Engineer: The target is large ribosomal subunit protein bL17 from Gemmatimonas aurantiaca: MRHRKANRQLRRTSEQRLALLRNLATSLIEQGAIETTEAKAKELRPFVEKLITKARTGTLHARRLAGKHVHKREAADKLFQELGPAFATRPGGYTRILKTGHRKGDGAEMARIELILS

The starting binder is a nanobody, numbered sequentially along its chain: QVQLQESGGGLVQAGGSLRLSCTTSGFDGSIYYSSWFRQAPGEEREFVGAISFAGVTTDYADSVKGRFTISRDNAKNTFYLQMNSLKTEDTAVYYCAKSSRSRSGRRPGDYNYWGQGTQVTVSS

Where do they meet?

Analyst: At a mostly helical patch. In CDR1, binder Tyr32 contacts target Lys78, Gln81 and Glu82. In CDR2, binder Ser52, Ala54 and Val56 gather around target Glu82, while Phe53 lies against target Lys78 and Leu117. In CDR3, Ser102 hydrogen-bonds to target Glu74 and Asp77. All structures and outcomes here are computed, with no experiment to support them.

Engineer: What does p.Tyr32His + p.Ala54Lys do?

Analyst: Tyr32 rests against target Lys78 and Glu82 and hydrogen-bonds to Gln81; Ala54's backbone bonds to Glu82. The mutant is computed to be strongly unfavorable. No reliable pose emerges, and neither substitution can be blamed alone.

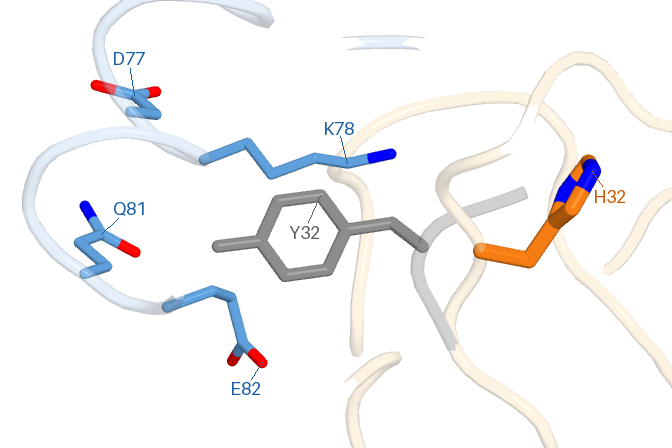
The p.Tyr32His substitution on the earlier pose, old side chain gray and new orange, with target Asp77, Lys78, Gln81 and Glu82 in blue. In every panel, a dashed line is a polar contact in that particular model; the description keeps to bonds found in a majority of the models.

Engineer: And p.Phe27Leu + p.Ser100Thr?

Analyst: Phe27 has no stable contact, and Ser100 grazes target Glu74. This pair is computed to be favorable and becomes the incumbent. The new residues contact no more than the old, but binder Ser30 gains a hydrogen bond to target Lys78, suggesting an indirect effect on loop shape.

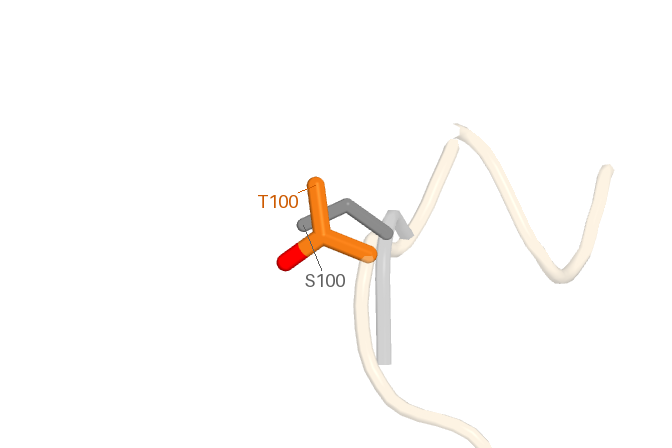
The p.Ser100Thr substitution, with no target residue near enough to draw.

Engineer: How about p.Ser30Tyr + p.Tyr32Asn?

Analyst: Ser30 touches target Glu30 and bonds to Lys78, while Tyr32 covers Asp77, Lys78 and Glu82. The change is computed to be unfavorable. Tyr30 meets target Gln31, Asn32 bonds to Lys78, and binder Asn74 bonds to target Leu117's backbone. These probably cannot replace the ring's packing and binder Ile31's lost backbone bond to Lys78.

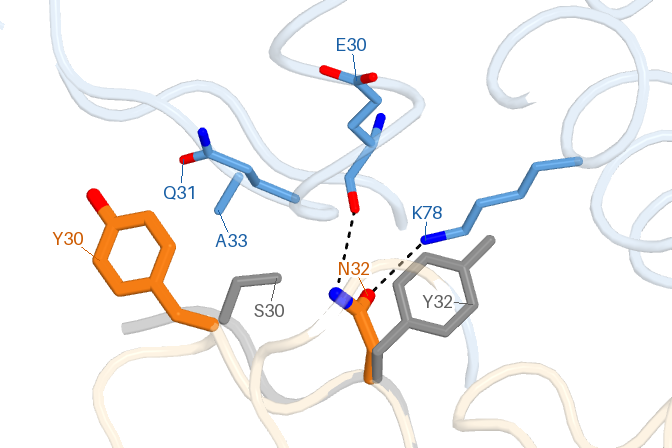
Substitutions p.Ser30Tyr + p.Tyr32Asn near target Glu30, Gln31 and Lys78, with the old binder overlaid on the new pose.

Engineer: What about p.Ser30Phe + p.Tyr32Ile + p.Ala54Phe?

Analyst: The old residues bond to target Lys78, Gln81 and Glu82, respectively. Replacing them is computed to be highly unfavorable, leaving no dependable pose. Removing two hydrogen-bonding hydroxyls may contribute.

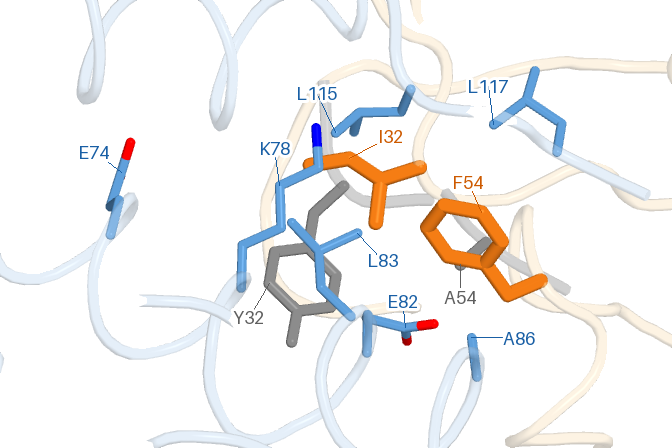
Substitutions p.Tyr32Ile + p.Ala54Phe near target Lys78, Glu82 and Leu117.

Engineer: And p.Ile31Phe + p.Ala54His?

Analyst: Ile31 and Ala54 bond through their backbones to target Lys78 and Glu82. The result is computed to be strongly unfavorable. His54 reaches target Ile29's backbone and Leu83, but the pose shifts, and binder positions 30, 31 and 32 all lose hydrogen bonds. CDR2's gains seem to come at CDR1's expense.

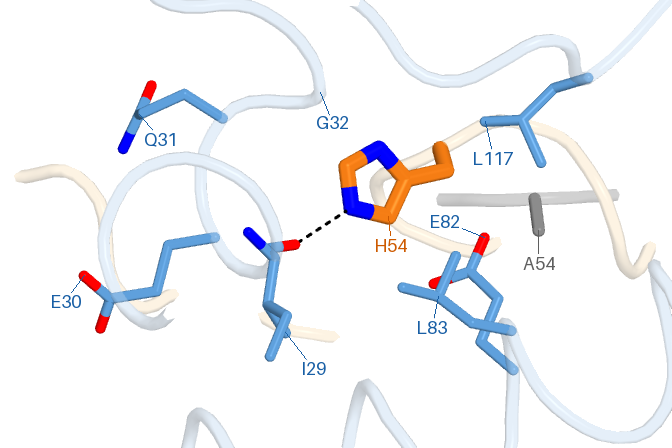
The p.Ala54His substitution among target Ile29, Glu82, Leu83 and Leu117.

Engineer: What happens with p.Gly29Arg + p.Ser30Glu + p.Tyr32His?

Analyst: Gly29 brushes target Glu30 and Gln31, while Ser30 and Tyr32 hold Lys78. This mutant is computed to be very unfavorable. Its placement is uncertain, though an acid at binder position 30 might repel target Glu30.

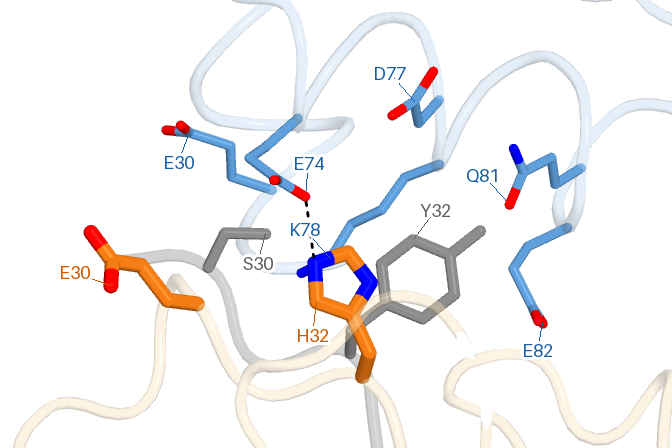
Substitutions p.Ser30Glu + p.Tyr32His near target Glu30, Lys78 and Gln81.

Engineer: And p.Tyr32Trp + p.Gly109Asp?

Analyst: Tyr32 supplies packing and the bond to target Gln81; Gly109 has no lasting contact. The pair is computed to be favorable, and both carry forward. Trp32 still covers target Asp77, Lys78 and Glu82 but bonds to Glu74 instead. A broader ring may suit those side chains' carbon stretches, although Asp109, still without steady contact, could contribute.

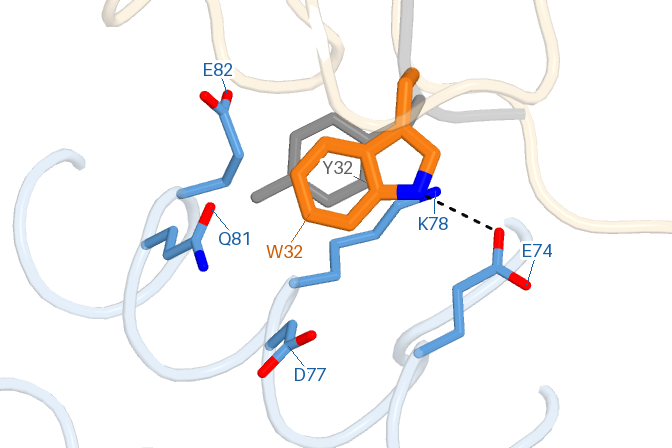
The p.Tyr32Trp substitution beside target Glu74, Asp77, Lys78 and Glu82.

Engineer: How does p.Ser30Lys + p.Phe53Gln fare?

Analyst: Ser30 bonds to target Lys78, and Phe53 nestles among Gln31, Lys78, Leu83 and Leu117. The mutant is computed to be sharply unfavorable, with no trustworthy pose. Repulsion between lysines and lost hydrophobic packing are both plausible.

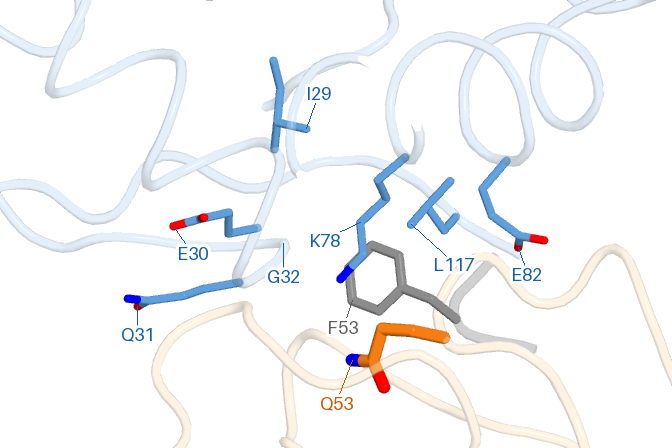
The p.Phe53Gln substitution on the earlier pose, near target Gln31, Lys78 and Leu117.

Engineer: What of p.Ala54Tyr + p.Asp110Glu?

Analyst: Ala54 touches target Glu82 and Leu117; Asp110 has no regular partner. This is computed to be roughly neutral, so the incumbent stays. Tyr54 bonds to the backbones of target Ile29 and Gly32 and adds packing that includes Leu83 and Leu115. However, binder Phe53 loses Leu83 and binder Arg72 loses its bond to Leu117's backbone, perhaps cancelling the gain.

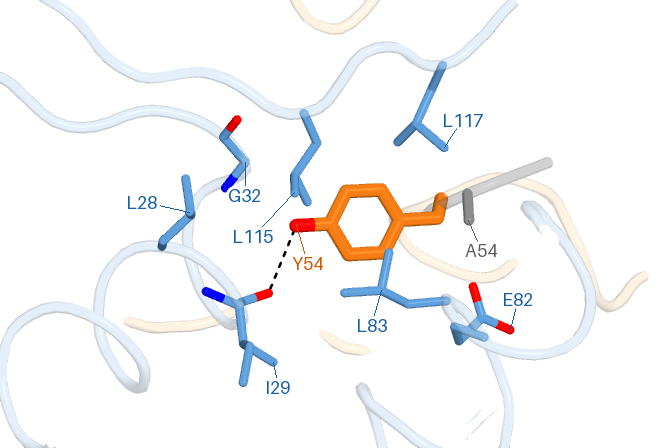
The p.Ala54Tyr substitution among target Ile29, Gly32, Leu83 and Leu115.

Engineer: And p.Ser30Phe + p.Ser52His?

Analyst: These serines hydrogen-bond to target Lys78 and Glu82. Exchanging them is computed to be strongly unfavorable. No clear pose results; bulky rings may not fit where small hydroxyls meet charges.

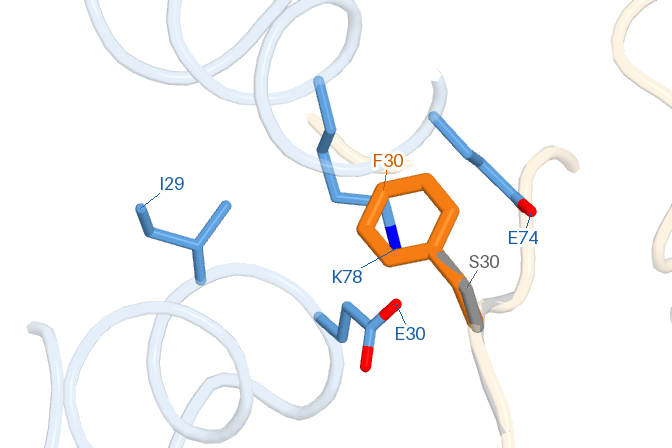
The p.Ser30Phe substitution on the earlier pose, near target Glu30 and Lys78.

Engineer: What does p.Trp32Tyr + p.Phe53Trp give?

Analyst: Trp32 bonds to target Glu74, and both rings touch Lys78. The combination is computed to be highly unfavorable. Tyr32 regains target Gln81, Trp53 keeps phenylalanine's partners and adds Gly32, and binder Ser102 gains Asp77. Binder Arg72's bond disappears, but the contacts hardly explain so large a drop.

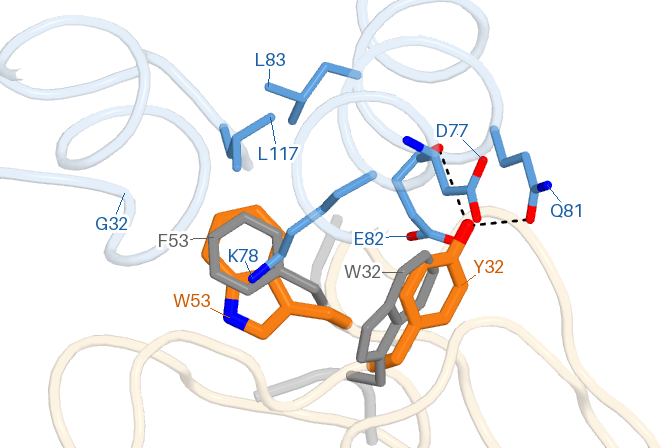
Substitutions p.Trp32Tyr + p.Phe53Trp near target Gly32, Lys78 and Gln81.

Engineer: And p.Trp32Ser + p.Phe53Tyr?

Analyst: The same two rings around target Lys78 are replaced, and the mutant is computed to be very unfavorable. It has no convincing pose. Serine probably cannot supply tryptophan's packing, though Tyr53 may also cost something.

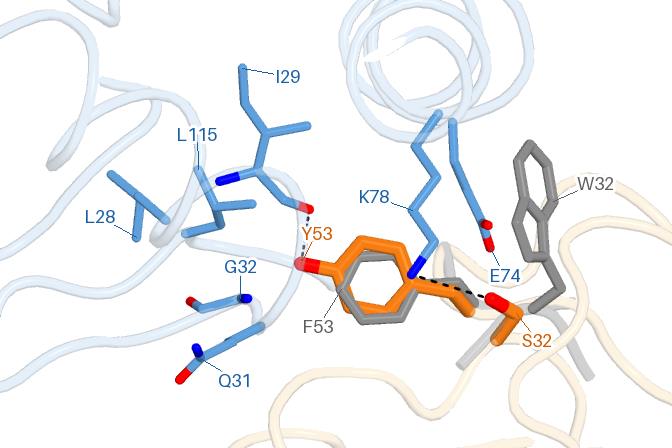
Substitutions p.Trp32Ser + p.Phe53Tyr near target Gln31, Glu74 and Lys78.

Engineer: How about p.Ile31Ser + p.Trp32Tyr?

Analyst: Ile31's backbone bonds to target Lys78, and Trp32 bonds to Glu74. This pair is computed to be unfavorable. Ser31 keeps the backbone bond, Tyr32 bonds to target Gln81, and binder Ser102 gains bonds to Glu74 and Asp77. Binder Phe53 and Arg72 lose target Gln31 and Leu117, respectively, which may outweigh that.

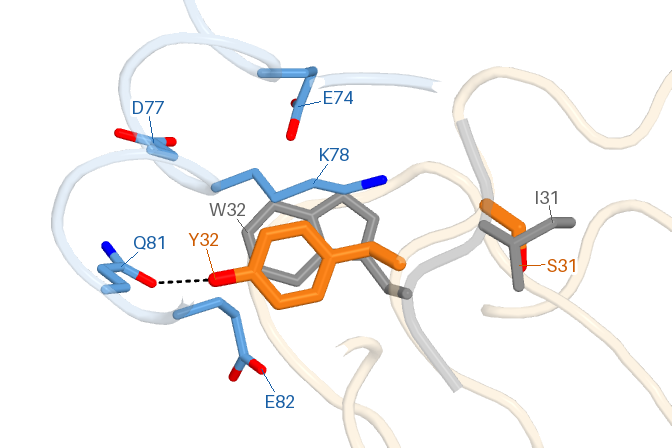
Substitutions p.Ile31Ser + p.Trp32Tyr near target Glu74, Lys78 and Gln81.

Engineer: And p.Ser52Lys + p.Phe53Val + p.Val56Asn?

Analyst: Ser52 bonds to target Glu82, Phe53 reaches Leu83 and Leu117, and Val56 lies on Glu82, Pro85 and Ala86. Together the substitutions are computed to be strongly unfavorable. The binder cannot be placed reliably, possibly because CDR2 loses too much nonpolar surface.

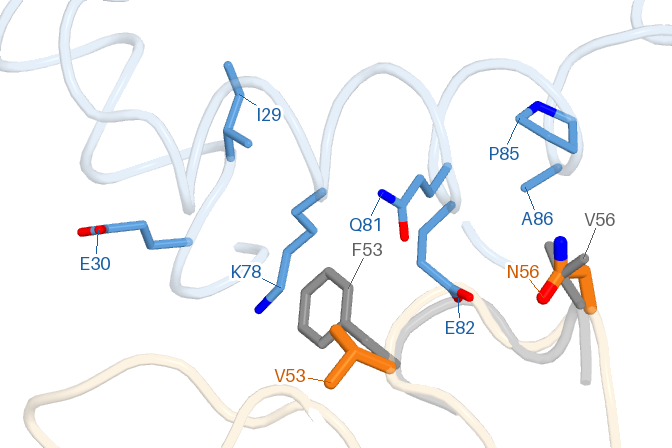
Substitutions p.Phe53Val + p.Val56Asn on the earlier pose, near target Lys78, Glu82 and Pro85.

Engineer: What about p.Ile31Trp + p.Phe53Tyr?

Analyst: Both old residues contact target Lys78, with Phe53 also touching Gln31, Leu83 and Leu117. The outcome is computed to be sharply unfavorable. Trp31 retains the backbone bond, but Tyr53 keeps only Lys78 and Leu117. Its hydroxyl may fit poorly, or Trp31's bulk may interfere.

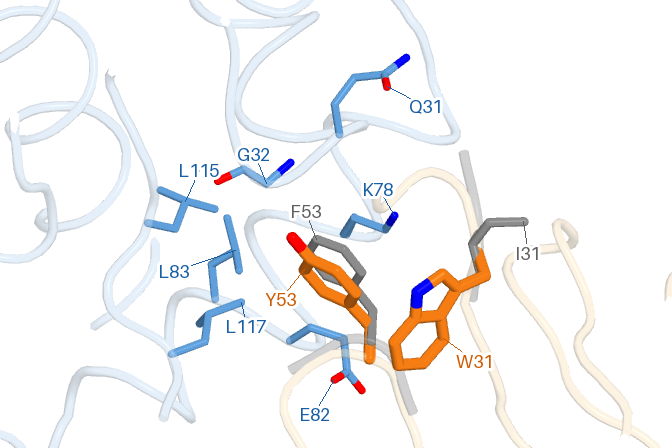
Substitutions p.Ile31Trp + p.Phe53Tyr near target Gln31, Lys78 and Leu117.

Engineer: And p.Trp32Tyr + p.Phe53Leu?

Analyst: Trp32 bonds to target Glu74, and Phe53 spans Lys78 and two leucines. This mutant is computed to be highly unfavorable and lacks a settled pose. Leucine may be a poor substitute for a flat ring.

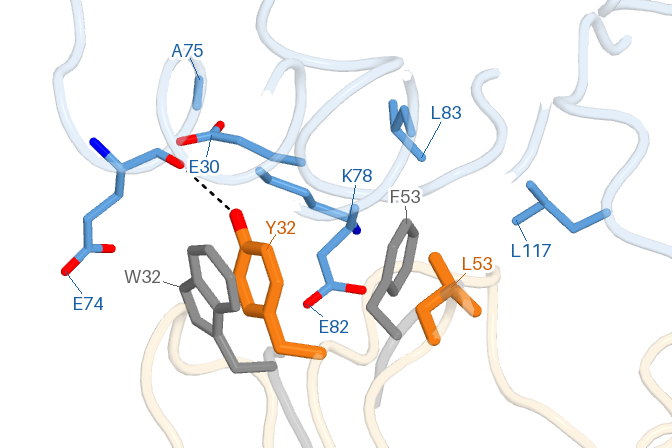
Substitutions p.Trp32Tyr + p.Phe53Leu near target Glu74, Lys78 and Leu83.

Engineer: What does p.Trp32Tyr + p.Ala54Tyr + p.Pro108Val do?

Analyst: Trp32 bonds to target Glu74, Ala54 touches Glu82 and Leu117, and Pro108 has no persistent contact. The trio is computed to be strongly favorable and becomes the incumbent. Tyr32 bonds to target Gln81 and the backbones of Asp77 and Lys78. Tyr54 bonds to the backbones of target Ile29 and Gly32 while lying against Leu83, Leu115 and Leu117. Binder Val56 and Thr57 gain bonds to Glu82, and Ser102 to Glu74, although Phe53 loses Leu83 and Arg72 loses Leu117.

Tyrosine at 54 seems to suit a hydrophobic patch edged by backbone groups. Yet the earlier Tyr54 mutant is neutral, so the benefit may depend on Tyr32 or on Val108, which makes no steady contact.

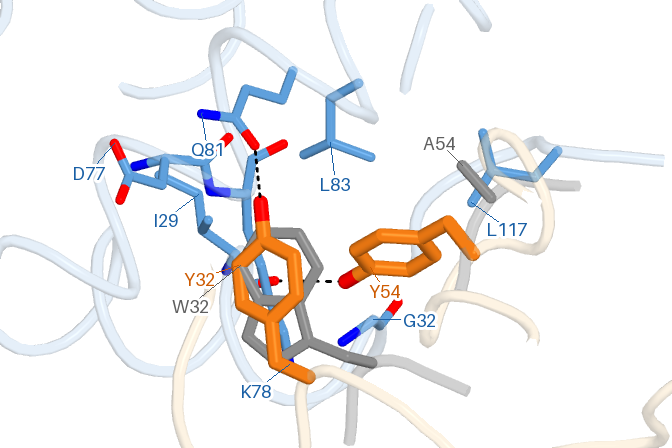
Substitutions p.Trp32Tyr + p.Ala54Tyr near target Ile29, Gly32, Lys78 and Gln81.

Engineer: And p.Phe53Leu + p.Val56Thr + p.Thr100Ser?

Analyst: Phe53 touches target Gln31 and Lys78, Val56 holds Glu82, and Thr100 skims Glu74. The mutant is computed to be very unfavorable, without a credible pose. Losing the ring is again a likely, but not isolated, cause.

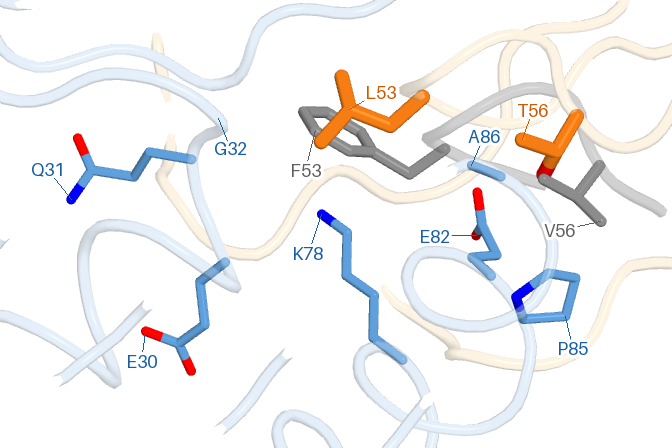
Substitutions p.Phe53Leu + p.Val56Thr near target Gln31, Lys78 and Glu82.

Engineer: Which design is best overall?

Analyst: The one carrying p.Phe27Leu + p.Ala54Tyr + p.Ser100Thr + p.Pro108Val + p.Gly109Asp, with Tyr32 restored. Its predicted interface is confident and far better than the starting one: QVQLQESGGGLVQAGGSLRLSCTTSGLDGSIYYSSWFRQAPGEEREFVGAISFYGVTTDYADSVKGRFTISRDNAKNTFYLQMNSLKTEDTAVYYCAKSTRSRSGRRVDDYNYWGQGTQVTVSS

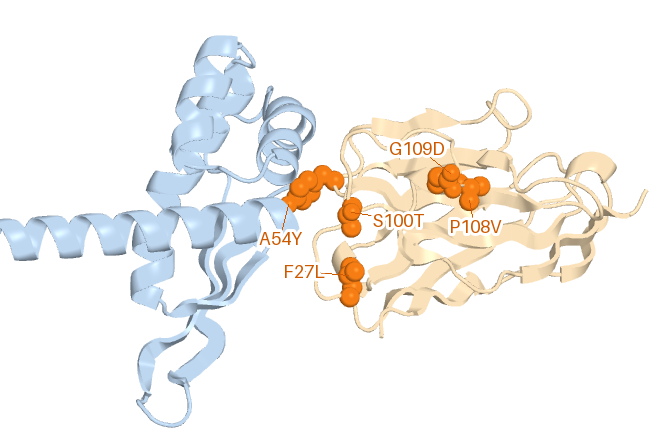
The final complex, target pale blue and binder pale orange, with side chains that differ from the start as orange spheres.

Engineer: What does this target want from a binder?

Analyst: The predictions favor surrounding target Lys78 and Glu82 with packing and hydrogen bonds. In the binder, that means tyrosine or tryptophan at 32, phenylalanine at 53, and, alongside Tyr32, a tyrosine at 54 that reaches both leucines and backbone. Small hydroxyl side chains at 30, 52 and 57 serve those two charged residues, supported by the backbones of Ile31 and Val56, while Ser102 engages target Glu74 and Asp77.

They disfavor bulky or charged residues at binder positions 30 and 52, smaller residues at 32, replacing Phe53, and CDR2 gains that pull CDR1 away. Every mutant combines substitutions, so these preferences remain inferences about residues acting together.